# Substitutions in an antibody Fv modeled against the E9imm peptide

The starting design was an antibody Fv that sat against a largely helical surface of the E9imm peptide from Thermoactinomyces, with its heavy chain (HC) supplying most of the interface and its light chain (LC) the rest. All structures and binding effects described here were computed, and none was tested experimentally.

Target sequence: MDKFIKSKEELIVTVRKLINVEFSEEEETEILSLLEKSVPDFKELMRLIYWSDNKLTPEEIVEKVLRYQPIIIPPPSDD

Starting design: VH: QVQLVQSGAEVKKPGASVKVSCKASGYISLLSLFQWVRQAPGQGLEWMGEILLVTGLAEYTENFKDRVTMTRDTSTSTVYMELSSLRSEDTAVYYCARSRRTEDGISLTDVWGQGTLVTVSS VL: DIQMTQSPSSLSASVGDRVTITCGASENIDNYLNWYQQKPGKAPKLLIYGADKLQDGVPSRFSGSGSGTDFTLTISSLQPEDFATYYCQNLRTPPYTFGQGTKVEIK

Modelled complex:
């Protein structure tokens, strides 16, 4: 079904890789779709990455995005 | 190879609006930013704003904030710039340019459209 | 808004001359600065990005230097095809303002 980024730490790593241009063109579409499904405000995430006046760290970006709303990333399924 | 093809020249009356399109040919990353830059006859380059393809979020120069709207269609890799309430001083060539971010965080503005002349007759 | 001031506004030079164009930013922009060449009737062309990095396909006679507020574009030996107008652009924060341009003409 749909994949999600399951932890704050994994989200930070993914954002760091995006900022550092570590994804190939083939990977970009899937990674962007994954981020969109995994954060409460994807547009705000992308705005912070591209247009922040201060060069924010990946940790700061993720914390700002998650601070506005509860984490919407679904918990892992237990049986 | 990405090429940007803009819509054709337009002649408008003061008070009208114009919408210029900019279509990317070939593969283009959803992480692409498109800048809009205009150049009045005999003048320098003026940055109007830019739009991020994946989100449609845009940033505008203050001078244009009330008159410009940038939009995009990801399915056709096309961006649009609409300028309303046209004045004679809006006569210019309007360029779109694709930029993407390098690993150092620098915008690499590597592809430019051919330009679209908009003439506003007073 | 960050203001970008180029100097000189125009210059005349002979083929083979060393040409230097400067760009001053009204506040620190680190190395977030690009240089462009524009010939009459054509779109701008990227020459230098990040203050000092040469774009692919651009001849090595072009070089850029500087950081912070003071930047320089140098053409080590001017060629006939280099007669054009040159622009710097701030890319630190929006609006991504351009300098007013420097026109390089043949003497």
């Amino acid at each position: 079904m749909d994949k999600f980024i399951k932890s704050k730490e994994e989200l930070i790593v993914t954002v760091r890789k995006l900022i550092n241009v570590e994804f190939s063109e083939e990977e970009e579409t899937e990674i962007l779709s994954l981020l969109e499904k995994s954060v409460p405000d994807f547009k705000e995430l992308m705005r912070l990455i591209y247009w922040s006046d201060n060069k924010l760290t990946p940790e700061e970006i993720v914390e700002k995005v998650l601070r506005y709303q509860p984490i919407i990333i679904p918990p892992p399924s237990d049986d | 190879q990405v090429q940007l093809v803009q819509s054709g020249a337009e002649v408008k009356k003061p008070g009208a609006s114009v919408k210029v399109s900019c279509k990317a040919s070939g593969y283009i990353s959803l992480l692409s930013l498109f800048q809009w830059v205009r150049q009045a006859p005999g003048q320098g380059l003026e940055w109007m704003g830019e739009i991020l393809l994946v989100t449609g979020l845009a940033e505008y120069t203050e001078n244009f904030k009330d008159r410009v709207t940038m939009t995009r269609d990801t399915s056709t890799s096309t961006v649009y710039m609409e300028l309303s309430s046209l004045r004679s001083e809006d006569t210019a060539v309007y360029y779109c340019a694709r930029s993407r971010r390098t690993e150092d965080g620098i915008s690499l503005t590597d592809v430019w459209g051919q330009g679209t002349l908009v003439t506003v007759s007073s | 808004d960050i203001q970008m001031t180029q100097s000189p506004s125009s210059l005349s030079a002979s083929v083979g001359d060393r040409v230097t164009i400067t760009c001053g930013a009204s506040e620190n922009i680190d190395n977030y600065l690009n240089w462009y060449q524009q010939k009459p009737g054509k779109a701008p062309k990227l020459l230098i990005y990040g203050a000092d990095k040469l774009q692919d396909g651009v001849p090595s006679r072009f070089s850029g230097s500087g950081s912070g507020t003071d930047f320089t574009l140098t053409i080590s030996s001017l060629q006939p095809e280099d007669f054009a107008t040159y622009y710097c652009q701030n890319l630190r924060t929006p609006p991504y303002t351009f300098g007013q341009g420097t026109k390089v003409e043949i003497k």

Binder residues carry the prefix HC or LC, and unprefixed residues belong to the target. Numbering is sequential along each chain and follows no antibody scheme.

CDR-H1 lay against L18, E25, E28 and L32, while CDR-H2 covered F42, K43, M46, R47 and Y50. The side chains of HC L33, HC E50, HC L52, HC L57, HC E59 and LC P94 gathered around W51. The light chain also reached the loop residues D53 and K55, and CDR-H3 touched N20.

## 1. HC L31Y

All told, the HC L31Y variant was predicted to bind more weakly than the starting design. The CDR-H1 leucine had rested against L18, E28 and L32. Tyrosine gave up L32 and hydrogen-bonded to the E28 backbone, while LC R92 lost its bond to D53. Despite other new heavy-chain contacts, the ring may have been too bulky here, and leucine was retained.

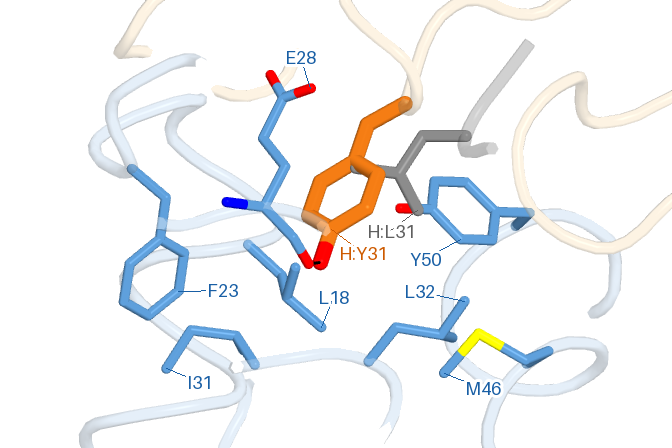
HC L31Y is shown with the old side chain in gray, the new one in orange and target residues, including L18, E28 and L32, in blue. Dashes in these pictures mark polar contacts in a single prediction; the text follows the consensus of the predictions, so the two can differ.

## 2. LC Y96R

By the model's reckoning, the LC Y96R variant was a stronger binder than the starting design. The CDR-L3 tyrosine had only grazed Y50 and W51, whereas arginine formed a hydrogen bond to the Y50 backbone. Its long, flexible side chain plausibly brought a donor within reach of the carbonyl. The HC L31 backbone also gained a bond to Y50, and HC R101 came against I49. This variant became the working design.

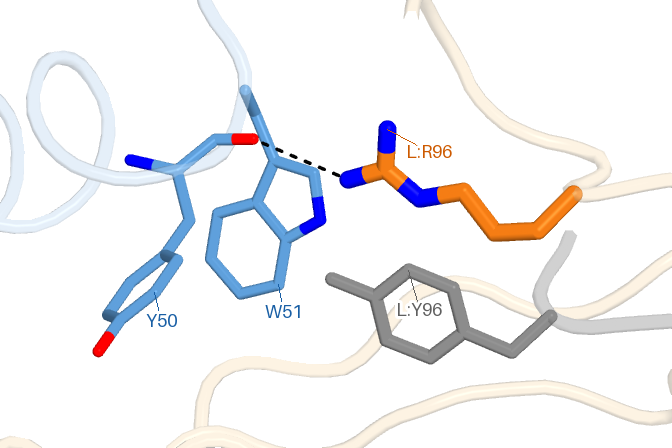
LC Y96R is shown beside target Y50 and W51.

## 3. HC R101H

When HC R101H was introduced into the working design, predicted binding held steady. The CDR-H3 arginine had contacted I19, I49 and Y50 and hydrogen-bonded to the backbones of I49 and L56. Histidine kept only the Y50 contact, suggesting that the others offered little net benefit. The substitution was not adopted.

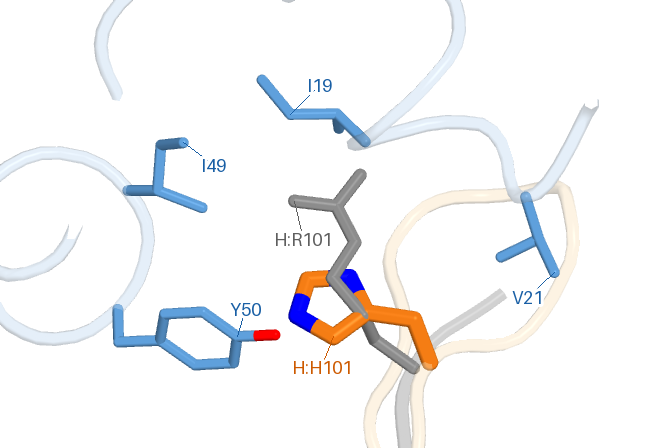
HC R101H is shown near target I19, I49 and Y50, with the old binder laid onto the new pose.

## 4. LC P94F

Compared with the working design, LC P94F produced looser modeled binding. Both residues met W51 from CDR-L3, but with phenylalanine, HC L52 lost M46 and HC R101 no longer lay against I49. Replacing a compact, backbone-restraining residue with a large ring may have shifted how the Fv sat. Proline was kept.

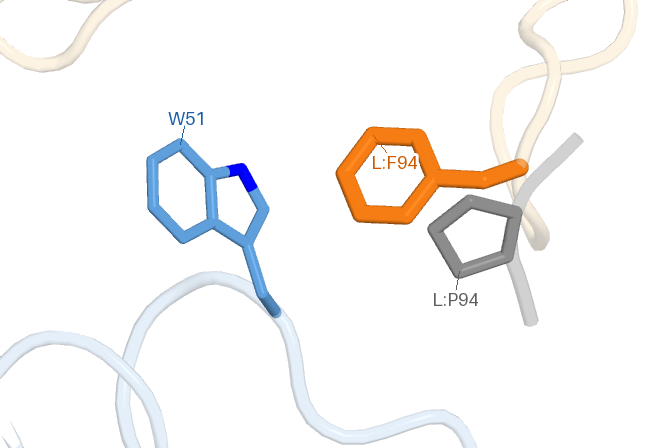
LC P94F is shown beside target W51.

## 5. HC L33I

For the HC L33I variant, computed binding was on par with that of the working design. Isoleucine preserved this CDR-H1 position's contacts with Y50 and W51, as suits a nonpolar side chain of the same size. HC R101 lost its interactions with I49 at no evident cost. The working design was unchanged.

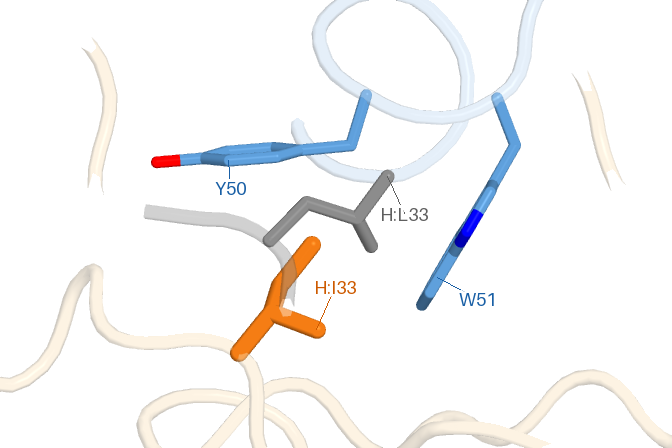
HC L33I is shown with target Y50 and W51.

## 6. HC S29Y

The predicted verdict on HC S29Y was that it was inconsequential. Serine in CDR-H1 had touched V21 and hydrogen-bonded to E28, while tyrosine lay against F23, E25 and E28. HC L31 added an F23 contact and a backbone hydrogen bond to E28. These gains may have offset the lost serine bond, and the variant was set aside.

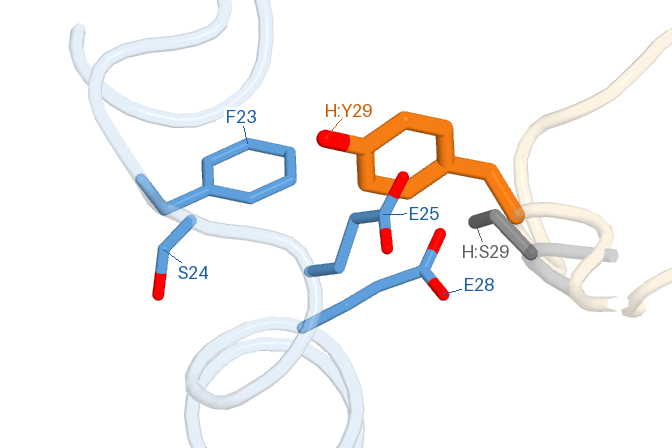
HC S29Y is shown near target F23, E25 and E28, with the old binder superimposed on the new pose.

## 7. HC L31Y

Overall, HC L31Y, now in the presence of LC R96, was predicted to bind far more weakly than the working design. Leucine here contacted L18 and M46. Tyrosine kept L18 and the backbone bond to Y50 but exchanged M46 for contacts with E28 and Y50. HC L30 lost L32 and HC R101 lost I49, suggesting that accommodating the ring disturbed other parts of the interface. Leucine again stayed.

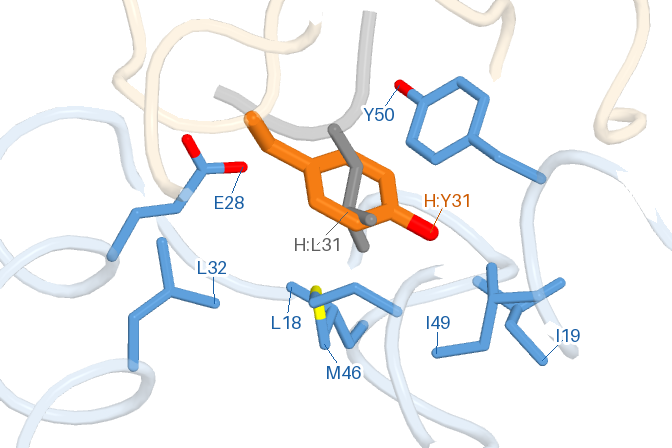
HC L31Y is shown among target L18, E28, L32, M46 and Y50.

## 8. HC L31A

In the model, the HC L31A variant was as good a binder as the working design. Alanine lost M46 but kept L18 and the backbone bond to Y50, which needs no particular side chain. The position thus appeared to tolerate shrinking much better than aromatic bulk. Alanine was not carried forward.

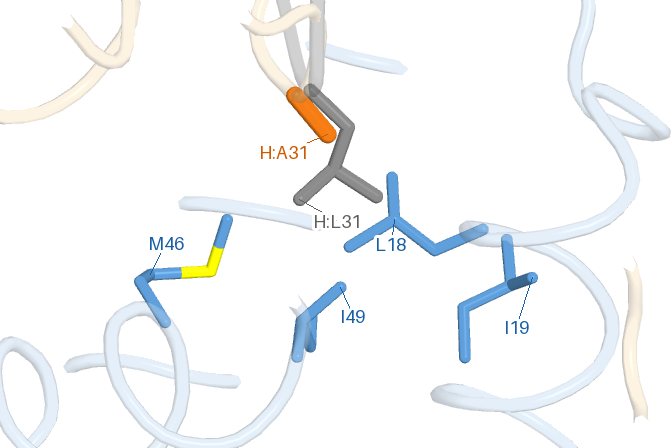
HC L31A is shown with target L18, I19, M46 and I49.

## 9. HC L52Y

When HC L52Y was introduced, predicted binding fell far below that of the working design. The CDR-H2 leucine had nestled against M46, Y50 and W51. Tyrosine reached R47 but lost W51, and a new hydrogen bond from LC N31 to K55 did not compensate. The longer, rigid side chain probably fitted poorly beside the target's aromatic pair, and it was discarded.

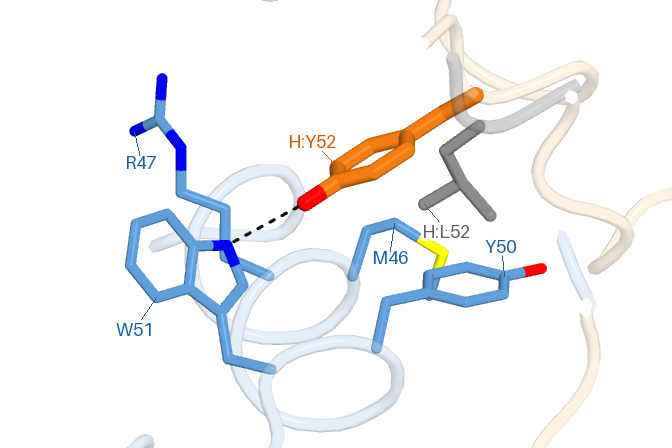
HC L52Y is shown with target M46, R47, Y50 and W51.

## 10. HC R101I

HC R101I produced modeled binding equivalent to that of the working design. Isoleucine retained Y50 alone and could not supply arginine's side-chain hydrogen bonds. Elsewhere, HC L31 met F23 and LC R92 bonded to N54. Positive charge seemed unnecessary at this position, although arginine remained in the working design.

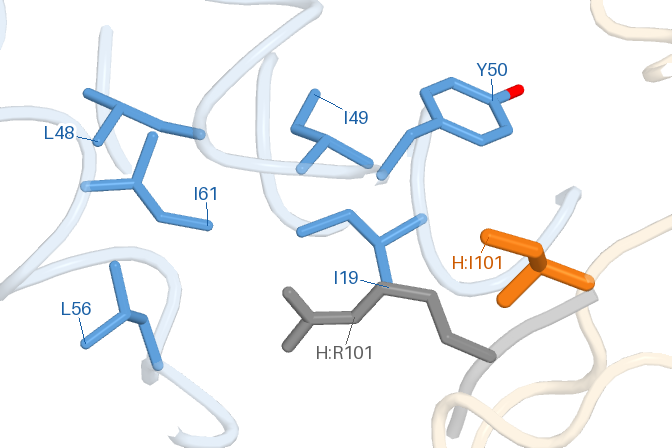
HC R101I is shown near target I19, I49, Y50 and L56.

## 11. HC L33S

The HC L33S variant was expected to bind on par with the working design. The small, polar serine lost W51 and only brushed Y50. The contacts did not explain why this cost nothing, though other residues around those rings may have sufficed. Leucine was retained.

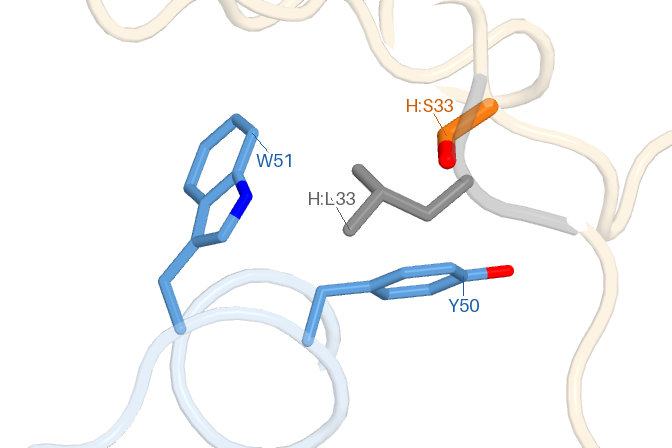
HC L33S is shown beside target Y50 and W51.

## 12. HC R101Q

HC R101Q was judged inconsequential for predicted binding. Glutamine made only glancing contact with V21 and Y50 and reproduced neither of arginine's bonds to the target backbone. Together with histidine and isoleucine, it pointed to a permissive position. The working design stood.

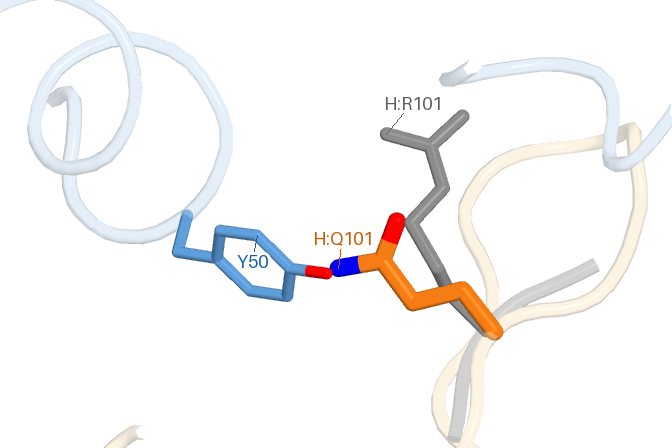
HC R101Q is shown near target Y50, with the old binder laid onto the new pose.

## 13. HC L52V

All told, the HC L52V variant was predicted to bind no differently from the working design. Valine lost M46 but held Y50 and W51, even as HC L33 parted from W51. Given the tyrosine result, a compact aliphatic residue touching both rings appeared to suit this site. The substitution was not kept.

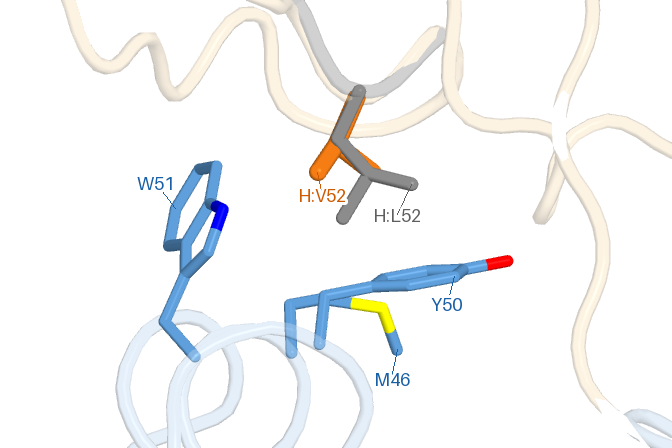
HC L52V is shown with target M46, Y50 and W51.

## 14. HC T102V

By the model's estimate, the HC T102V variant was a stronger binder than the working design. The CDR-H3 threonine had merely skimmed I19, and valine was similarly marginal against I19 and V21. HC L31 gained F23, while HC R101 lost its interactions with I49. Exchanging a hydroxyl for a methyl may have suited these nonpolar neighbors, but the contacts did not clearly explain the gain. This variant became the working design.

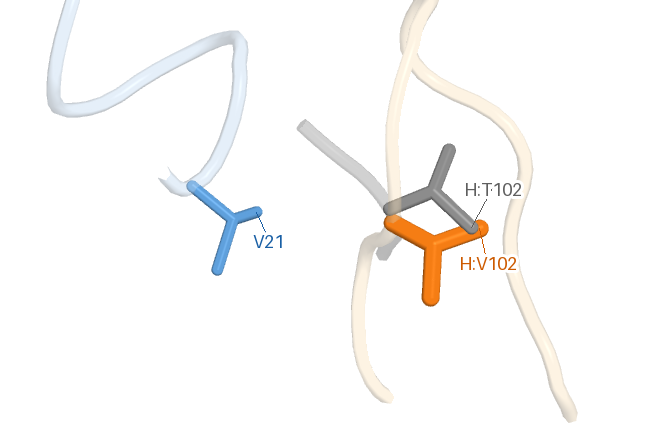
HC T102V is shown near target V21, with the old binder superimposed on the new pose.

## 15. HC E103Y

When HC E103Y was added to the new working design, computed binding held steady. The CDR-H3 glutamate had scarcely reached N20, and tyrosine made no consistent target contact, as might be expected at the rim of an interface. HC V54 met F42 and HC E59 formed a salt bridge with R47, without net benefit. Glutamate was kept.

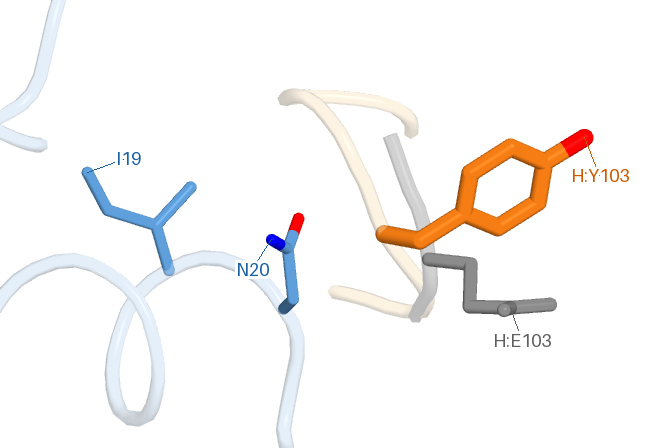
HC E103Y is shown near target I19 and N20.

## The final design and what the predictions favored

The best design was LC Y96R + HC T102V. It was predicted to bind far more strongly than the starting design, and its interface was modeled with confidence.

Final design: VH: QVQLVQSGAEVKKPGASVKVSCKASGYISLLSLFQWVRQAPGQGLEWMGEILLVTGLAEYTENFKDRVTMTRDTSTSTVYMELSSLRSEDTAVYYCARSRRVEDGISLTDVWGQGTLVTVSS VL: DIQMTQSPSSLSASVGDRVTITCGASENIDNYLNWYQQKPGKAPKLLIYGADKLQDGVPSRFSGSGSGTDFTLTISSLQPEDFATYYCQNLRTPPRTFGQGTKVEIK

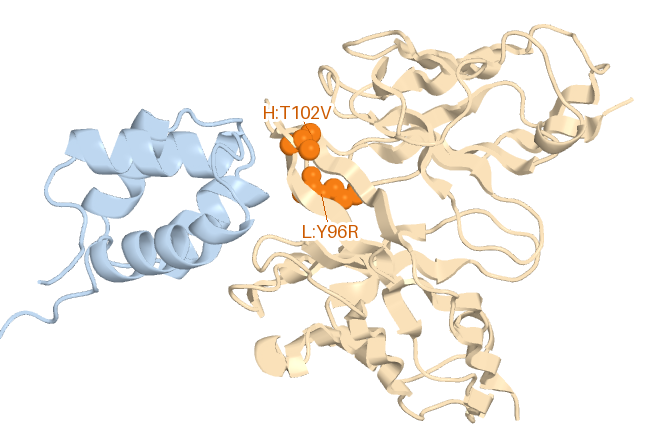
The final complex is shown with the target in pale blue, the binder in pale orange and the side chains introduced by LC Y96R + HC T102V as orange spheres.

The predictions favored a binder that enclosed Y50 and W51 with compact nonpolar side chains, notably leucine or valine at HC 52 and proline at LC 94. HC E50 hydrogen-bonded to W51, and HC T55 and HC L57 covered the adjoining helical surface, although these positions were never varied. CDR-H1 held a second patch around L18, F23, E28 and L32, where leucine or alanine served at HC 31.

The gains came from arginine at LC 96, able to donate a hydrogen bond to the Y50 backbone, and from a small nonpolar residue at HC 102. Neither was among the firm contacts of the final model, so their effects may have been partly indirect. HC 29, HC 33, HC 101 and HC 103 accepted every replacement tried without improving. The changes to avoid were large aromatic residues at HC 31, HC 52 and LC 94, which weakened predicted binding even where they made new contacts.